# Design review: a minibinder for a PadR domain protein

The target was transcription regulator PadR N-terminal domain-containing protein.

Target sequence: MTEQMQVQLKKGALEMCVLALLARGESYAYEIASALSSGVGMGEGTIYPLMRRMQDDKLVETRLAESNSGPPRKYYRLTAAGRSAFAAQKREWRAFTTAVDTLLGER

Starting binder: SMKDVSRAQFIKSAKGDVDNAFGYMQMYVDDNPQLSSDEIDDAFDEFASLIKNKDYDGAYDLLMQ

Predicted starting complex, target first:
């Protein structure tokens, strides 16, 4: 249960983190996974299913870039809906963290 | 198509850049639209474990099933 709850809490913030990365420009899955692994401690096995879900939810869209040394590389970028979701989630996160910090005596 | 990728090609590419391994995994998923979300998640977990353990033959075998 505790491990399941930790996964759910990380997944709750993870979508917003992906949106934040893509707000800066398009990126490919391994680059996103690497950035999130070092920042929030999420592994590659979790990021790929998340990216697929975000595409299904139309928050991101993809394009393929050819490679001479391997498979085509899939790039992700925000849709208009993705940009709107990011703005809303960022605002909600700021409100939530301010409230939590107040209760914890950090603010 | 993932079916057109030889074992040697896969292993060489995956050893050179781990992103290549996951690129081939994405090709596998794209080639198999009948897979459910749960099946895809399980396959990603298994594939990631095989790559982490440097079991490139096992990883290739998973993609060719």

All structures and binding outcomes were computed predictions, not measurements.

## 1. Position 44

The first candidate put tryptophan in place of binder Phe44, which rested against target Tyr48. It was predicted to bind more loosely than the starting design, which remained the reference. No reliable binding pose emerged, so contacts could not explain the loss; the larger ring may not have fitted.

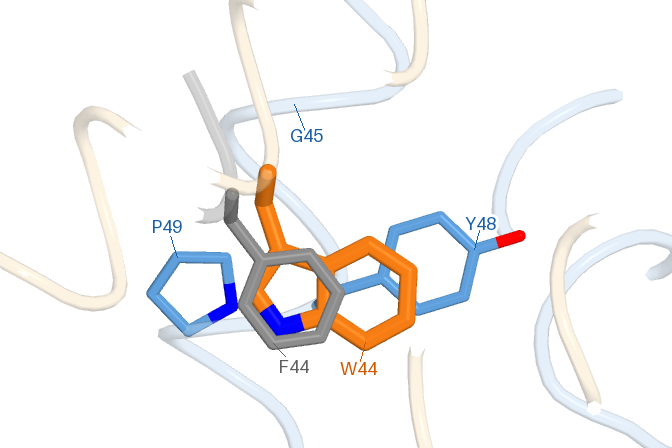
Tryptophan (orange) in place of Phe44 (gray), with target Gly45, Tyr48 and Pro49 (blue). These views use one predicted model apiece and draw its polar contacts as dashes; some don't hold up in repeat predictions, and the text doesn't count them.

## 2. Positions 13, 27 and 40

Threonine went in place of Ser13, phenylalanine in place of Met27 and glutamine in place of Ile40. The originals respectively hydrogen-bonded to the target's Ser69 backbone, grazed Pro71 and leaned on Arg52. With these changes included, the binder was expected to underperform the reference. Its placement was uncertain, and no single change could be blamed.

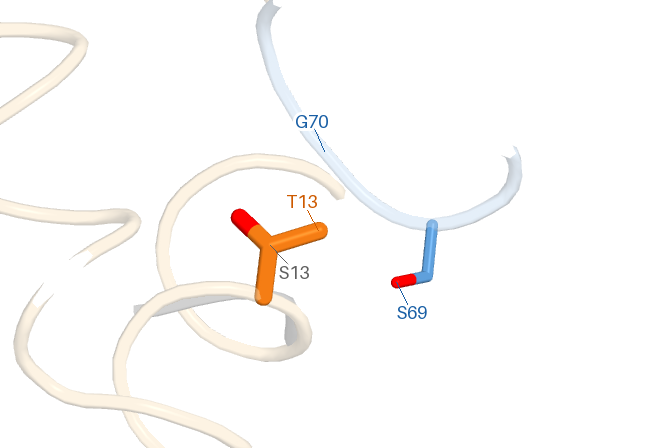
Threonine in place of Ser13, with target Ser69 and Gly70.

## 3. Position 26

Alanine went in place of Gln26, which contacted target Tyr48 and hydrogen-bonded to Tyr76. The modelled interaction was essentially unaffected, and the reference stood. Alanine only brushed Tyr48, but the binder shifted, trading several contacts and gaining a hydrogen bond from Asp19 to target Tyr28. That rearrangement may have compensated.

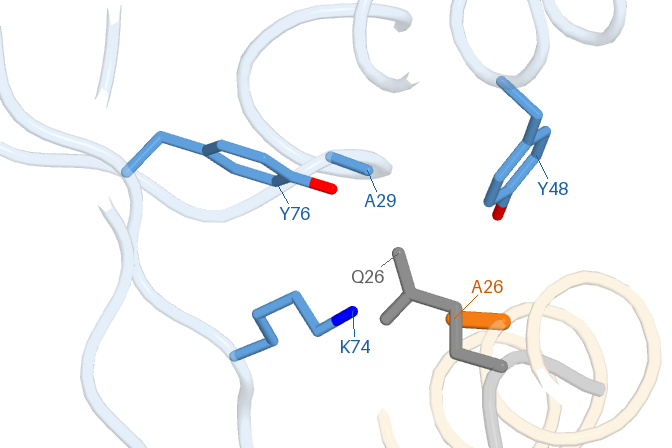
Alanine in place of Gln26, with target Tyr48, Lys74 and Tyr76.

## 4. Position 19

Glycine went in place of Asp19, which lay against target Tyr28, Tyr30 and Arg73, hydrogen-bonding to the Tyr30 backbone and forming a salt bridge with Arg73. Per the model, this probably enhanced recognition greatly, and the candidate became the reference.

Glycine itself scarcely met the target, but the binder repositioned. Some contacts lapsed, while binder Asn20 hydrogen-bonded to target Arg73, and binder Phe22 and Met25 reached target Tyr30 and Tyr48, respectively. Despite its attractive contacts, the aspartate may have held the helix in a poorer position.

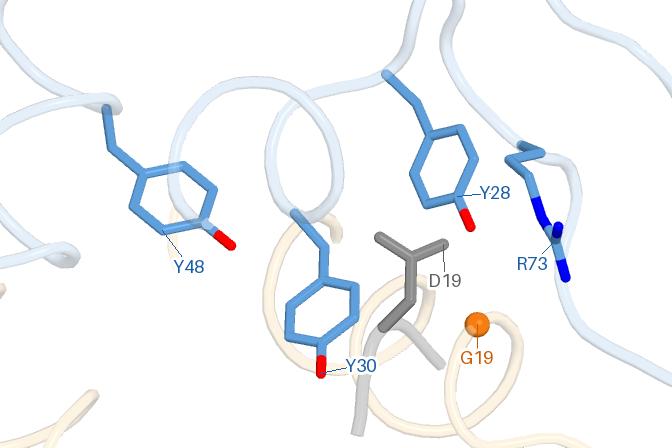
Glycine in place of Asp19, with target Tyr28, Tyr30 and Arg73.

## 5. Position 37

Aspartate went in place of Ser37, a third-helix residue touching target Pro49. Once it was introduced, predicted binding was neither tighter nor weaker, so the reference stayed. Aspartate kept the proline contact but formed no salt bridge, which may explain why its charge added little.

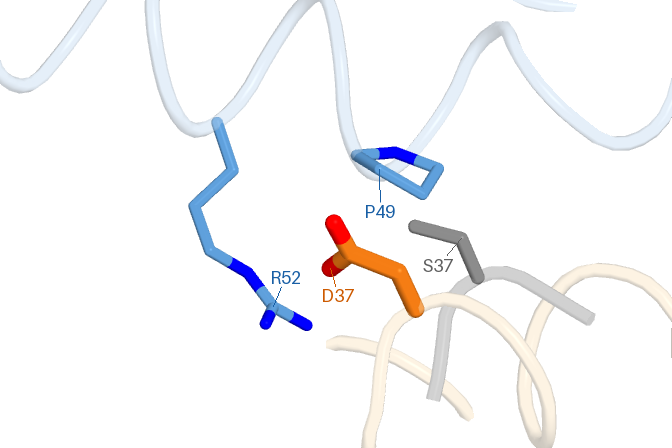
Aspartate in place of Ser37, with target Pro49 and Arg52.

## 6. Positions 13 and 20

This candidate had aspartate in place of Ser13, which bonded to the target's Ser69 backbone, and serine in place of Asn20, which touched target Pro71 and hydrogen-bonded to Arg73. With both in place, it underperformed the reference in the prediction. Asp13 met target Gly70, while Ser20 made only glancing contacts. Losing the original hydrogen bonds was a plausible cause, though their effects were not separated.

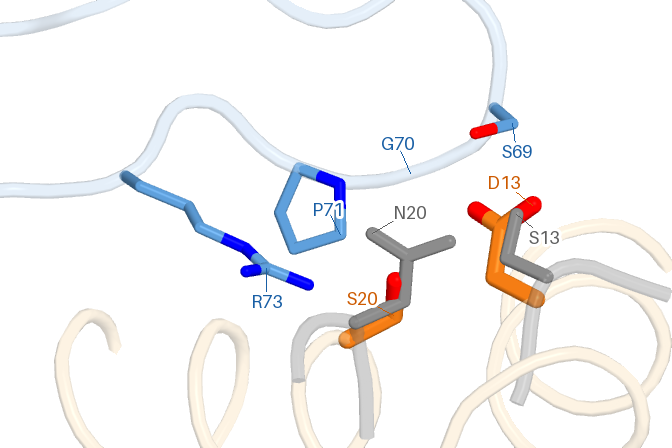
Serine in place of Asn20 and aspartate in place of Ser13, with target Ser69, Gly70, Pro71 and Arg73.

## 7. Position 44

Glutamine went in place of Phe44, which now covered target Glu44, Gly45 and Tyr48. Predicted binding was on par with the reference, and phenylalanine stayed. Glutamine still touched Gly45 and Tyr48 and hydrogen-bonded to the target's Glu44 backbone, perhaps offsetting the lost aromatic surface.

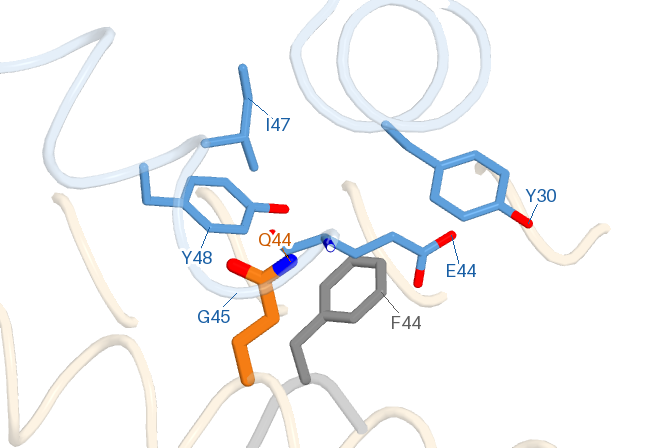
Glutamine in place of Phe44, with target Glu44, Gly45 and Tyr48.

## 8. Position 22

Leucine went in place of Phe22, which sat against target Tyr30. As long as leucine was included, the binder was expected to trail the reference. It still reached Tyr30, suggesting that a flat aromatic ring suited that tyrosine better than a smaller, branched side chain.

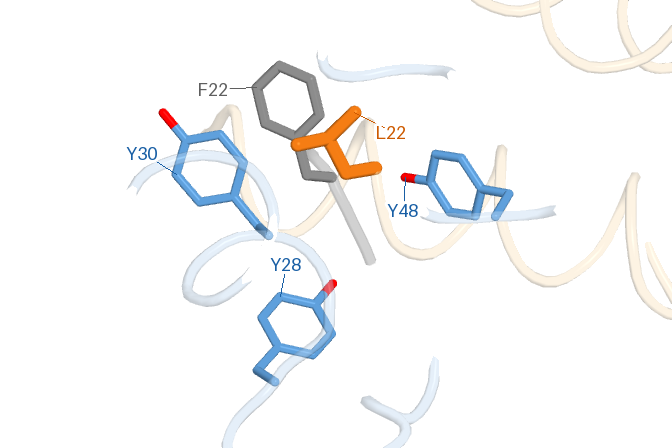
Leucine in place of Phe22, with target Tyr28, Tyr30 and Tyr48.

## 9. Positions 23 and 37

Glutamate went in place of Gly23, which skimmed target Pro71, and aspartate in place of Ser37, beside target Pro49. The modelled interaction benefited, and both changes entered the reference.

Glu23 stretched along target Pro71 and Arg73 and hydrogen-bonded to the Lys74 backbone, while binder Gln26 bonded to target Tyr76. Since Asp37 alone had been neutral, Glu23 probably drove the gain by filling space beside a basic strand. However, Asp37 now formed a salt bridge with target Arg53 and may have contributed.

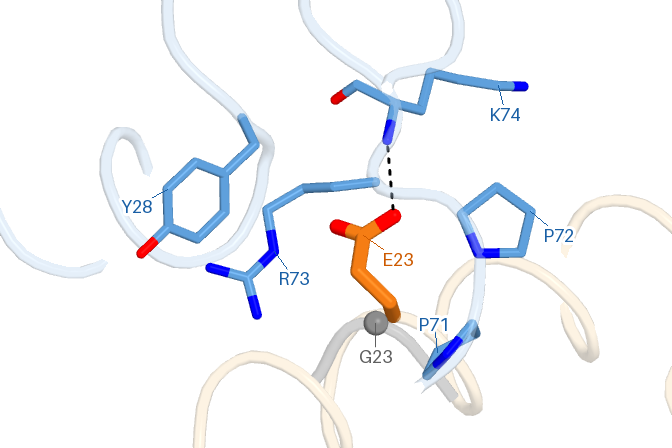
Glutamate in place of Gly23, with target Pro71, Arg73 and Lys74.

## 10. Positions 19 and 29

Glutamine went in place of Gly19, which grazed target Arg73, and asparagine in place of Val29, which contacted target Tyr48. Per the model, the pair probably impaired recognition. Gln19 lay against target Tyr28, Tyr30 and Arg73; Asn29 kept the Tyr48 contact and bonded through its backbone to target Arg52. Binder Asp17 and Asn20 lost their polar links to Arg73, possibly outweighing those additions.

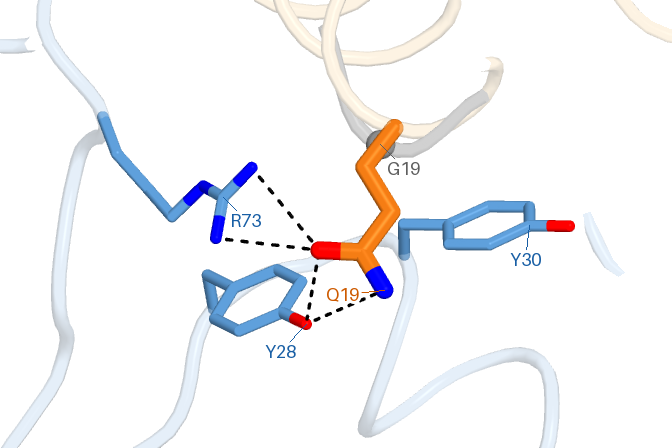
Glutamine in place of Gly19, with target Tyr28, Tyr30 and Arg73.

## 11. Positions 13 and 33

This candidate had asparagine in place of Ser13, the partner of the target's Ser69 backbone, and aspartate in place of Pro33, which brushed target Arg52. Once introduced, they made computed binding neither tighter nor weaker, and were not kept. Asn13 exchanged the hydrogen bond for contact with target Gly70, and Asp33 stayed marginal, suggesting that neither position was critical.

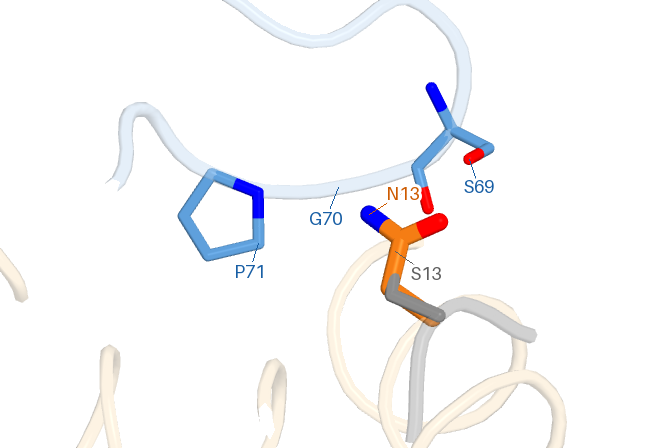
Asparagine in place of Ser13, with target Ser69, Gly70 and Pro71.

## 12. Positions 17, 23 and 30

Asparagine went in place of Asp17, arginine in place of Glu23 and leucine in place of Asp30. The aspartates had formed salt bridges with target Arg73 and Lys74, respectively, and the glutamate had bonded to the Lys74 backbone. With these changes in place, predicted binding fell far below the reference. No dependable pose emerged. Removing acids and adding a positive charge opposite a basic strand probably spoiled the charge match, though no change was isolated.

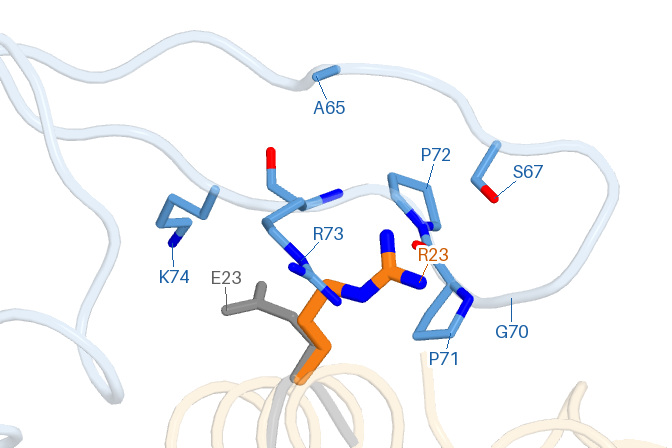
Arginine in place of Glu23, laid onto the earlier pose, with target Pro71, Arg73 and Lys74.

## 13. Positions 13, 24 and 35

Alanine went in place of Ser13, glutamate in place of Tyr24 and isoleucine in place of Leu35. The originals respectively bonded to target Ser69, rested on Pro71 and skimmed Arg52. Modelled binding was level with the reference, which stood. Ala13 lost the hydrogen bond, Glu24 kept the proline contact and Ile35 had no consistent partner. Contacts gained elsewhere may have balanced those lost.

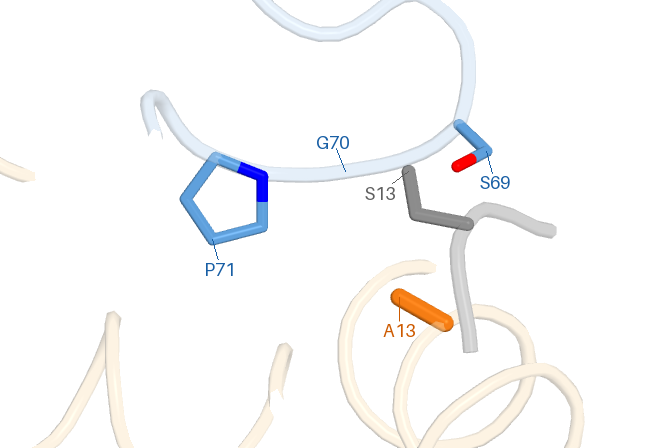
Alanine in place of Ser13, with target Ser69, Gly70 and Pro71.

## 14. Position 19

Aspartate went in place of Gly19, which hardly reached target Arg73. With aspartate included, the binder was expected to outbind the reference, and it was carried forward. Asp19 now touched and hydrogen-bonded to target Tyr28, without its original links to Tyr30 and Arg73. With binder Glu23 and Asp37 present, the same residue apparently sat differently, so its value depended on context.

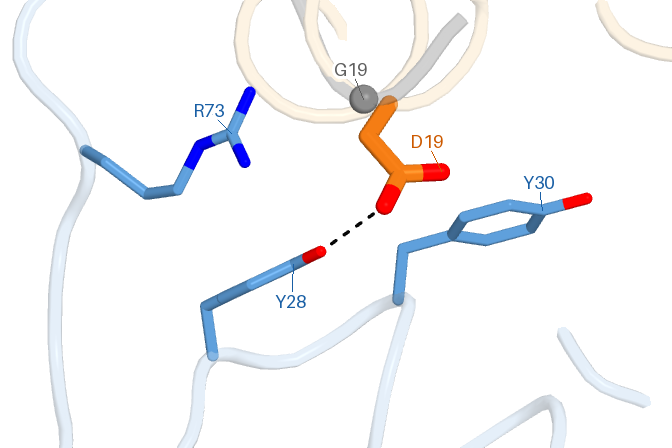
Aspartate in place of Gly19, with target Tyr28, Tyr30 and Arg73.

## 15. Position 33

Glutamine went in place of Pro33, a loop residue lightly touching target Arg52. The predicted interaction was essentially unaffected, and proline stayed. Glutamine hydrogen-bonded to Arg52 through both backbone and side chain, but greater loop flexibility may have cancelled any benefit.

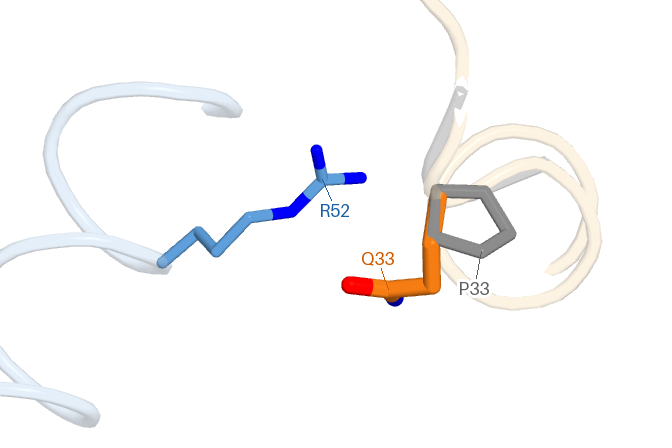
Glutamine in place of Pro33, with target Arg52.

## 16. Positions 16, 25 and 41

Lysine went in place of Gly16, phenylalanine in place of Met25 and isoleucine in place of Asp41. Glycine had no lasting contact, methionine met target Tyr48, and aspartate brushed target Gly45 and Thr46. Per the model, the set probably enhanced recognition, and all three entered the reference.

Lys16 reached target Ser69, Phe25 lay against target Tyr48, and Ile41 settled on target Thr46 and Pro49. Better nonpolar packing was a plausible reason, but credit could not be divided.

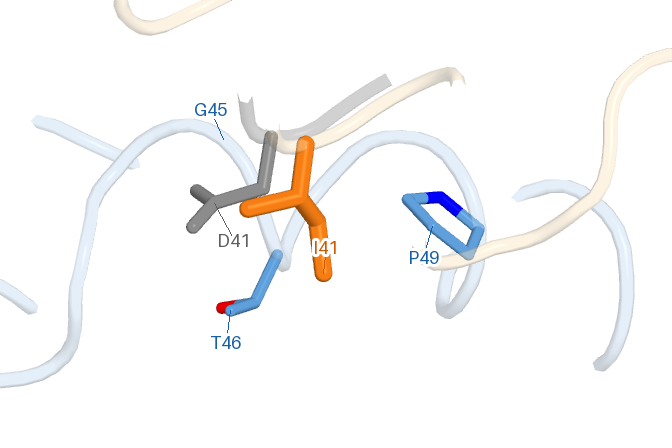
Isoleucine in place of Asp41, with target Gly45, Thr46 and Pro49.

## 17. Positions 6 and 19

Threonine went in place of Ser6, which lacked a steady partner, and asparagine in place of Asp19, which bonded to target Tyr28. Once both were introduced, modelled binding became neither tighter nor weaker, and the reference stood. Thr6 remained unengaged and Asn19 preserved the hydrogen bond, suggesting that bonding mattered more here than charge.

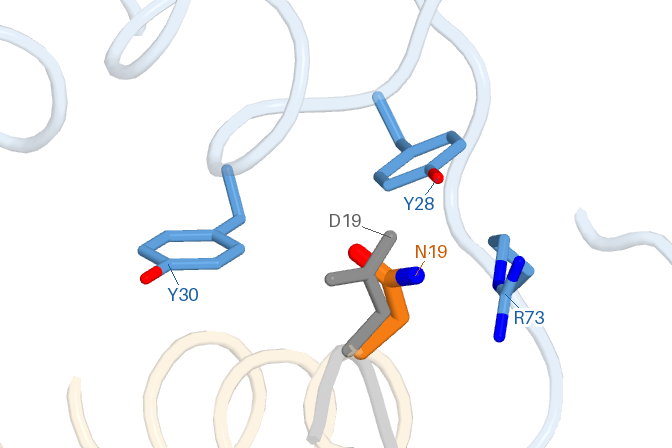
Asparagine in place of Asp19, with target Tyr28, Tyr30 and Arg73.

## 18. Positions 27 and 32

Tyrosine went in place of Met27, which grazed target Pro71 and Pro72, and glutamine in place of Asn32, which grazed target Arg52. With these in place, the binder matched the reference in the prediction and did not replace it. Tyr27 contacted Pro71 and bonded to the Pro72 backbone, while Gln32's backbone bonded to Arg52. Binder Gln26 lost contact with target Lys74, perhaps offsetting these gains.

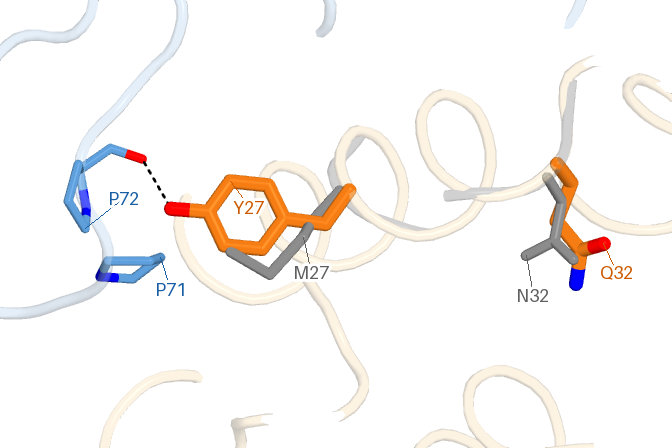
Tyrosine in place of Met27 and glutamine in place of Asn32, with target Pro71 and Pro72.

## 19. Position 24

Histidine went in place of Tyr24, which leaned on target Pro71. Predicted binding was on par with the reference, so tyrosine stayed. Histidine kept the contact, as glutamate had, suggesting a tolerant position.

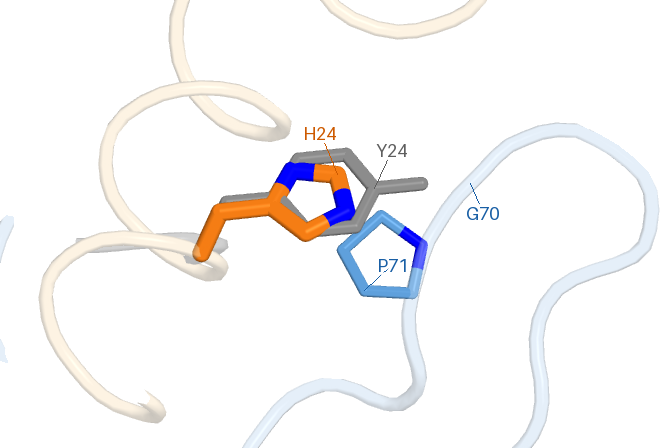
Histidine in place of Tyr24, with target Gly70 and Pro71.

## The best design and what the predictions favored

The best design was candidate 16: SMKDVSRAQFIKSAKKDVDNAFEYFQMYVDDNPQLSDDEIIDAFDEFASLIKNKDYDGAYDLLMQ

It differed from the start by Lys16, Glu23, Phe25, Asp37 and Ile41, and was predicted to bind far better, with a confidently modelled interface.

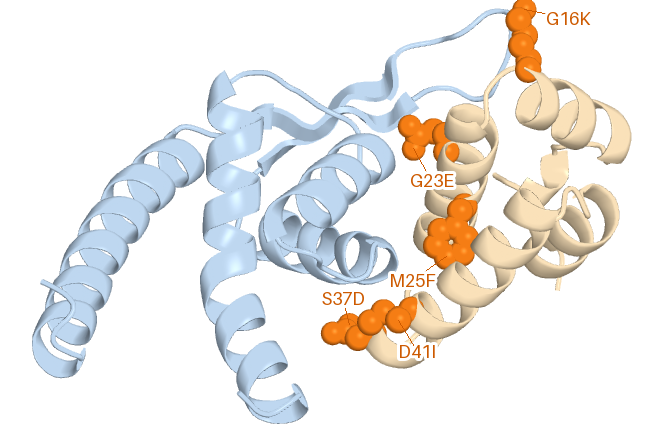
The final complex, with the target pale blue, the binder pale orange and side chains differing from the start as orange spheres.

The predictions favored acidic binder residues at 17, 23 and 30, facing target Arg73 and Lys74, supported by binder Asn20. They also favored phenylalanine at 22 against target Tyr30 and, as a set with Lys16, nonpolar residues at 25 and 41 against target Tyr48 and Pro49. Position 19 depended on its surroundings: glycine was preferred initially, but the later interface suited aspartate or asparagine bonding to target Tyr28.

Binder positions 13, 24 and 33 appeared tolerant, and extra hydrogen bonds to target Arg52 brought no evident gain. The predictions argued against tryptophan at 44, leucine at 22, and combinations that stripped polar partners from target Arg73 and Lys74.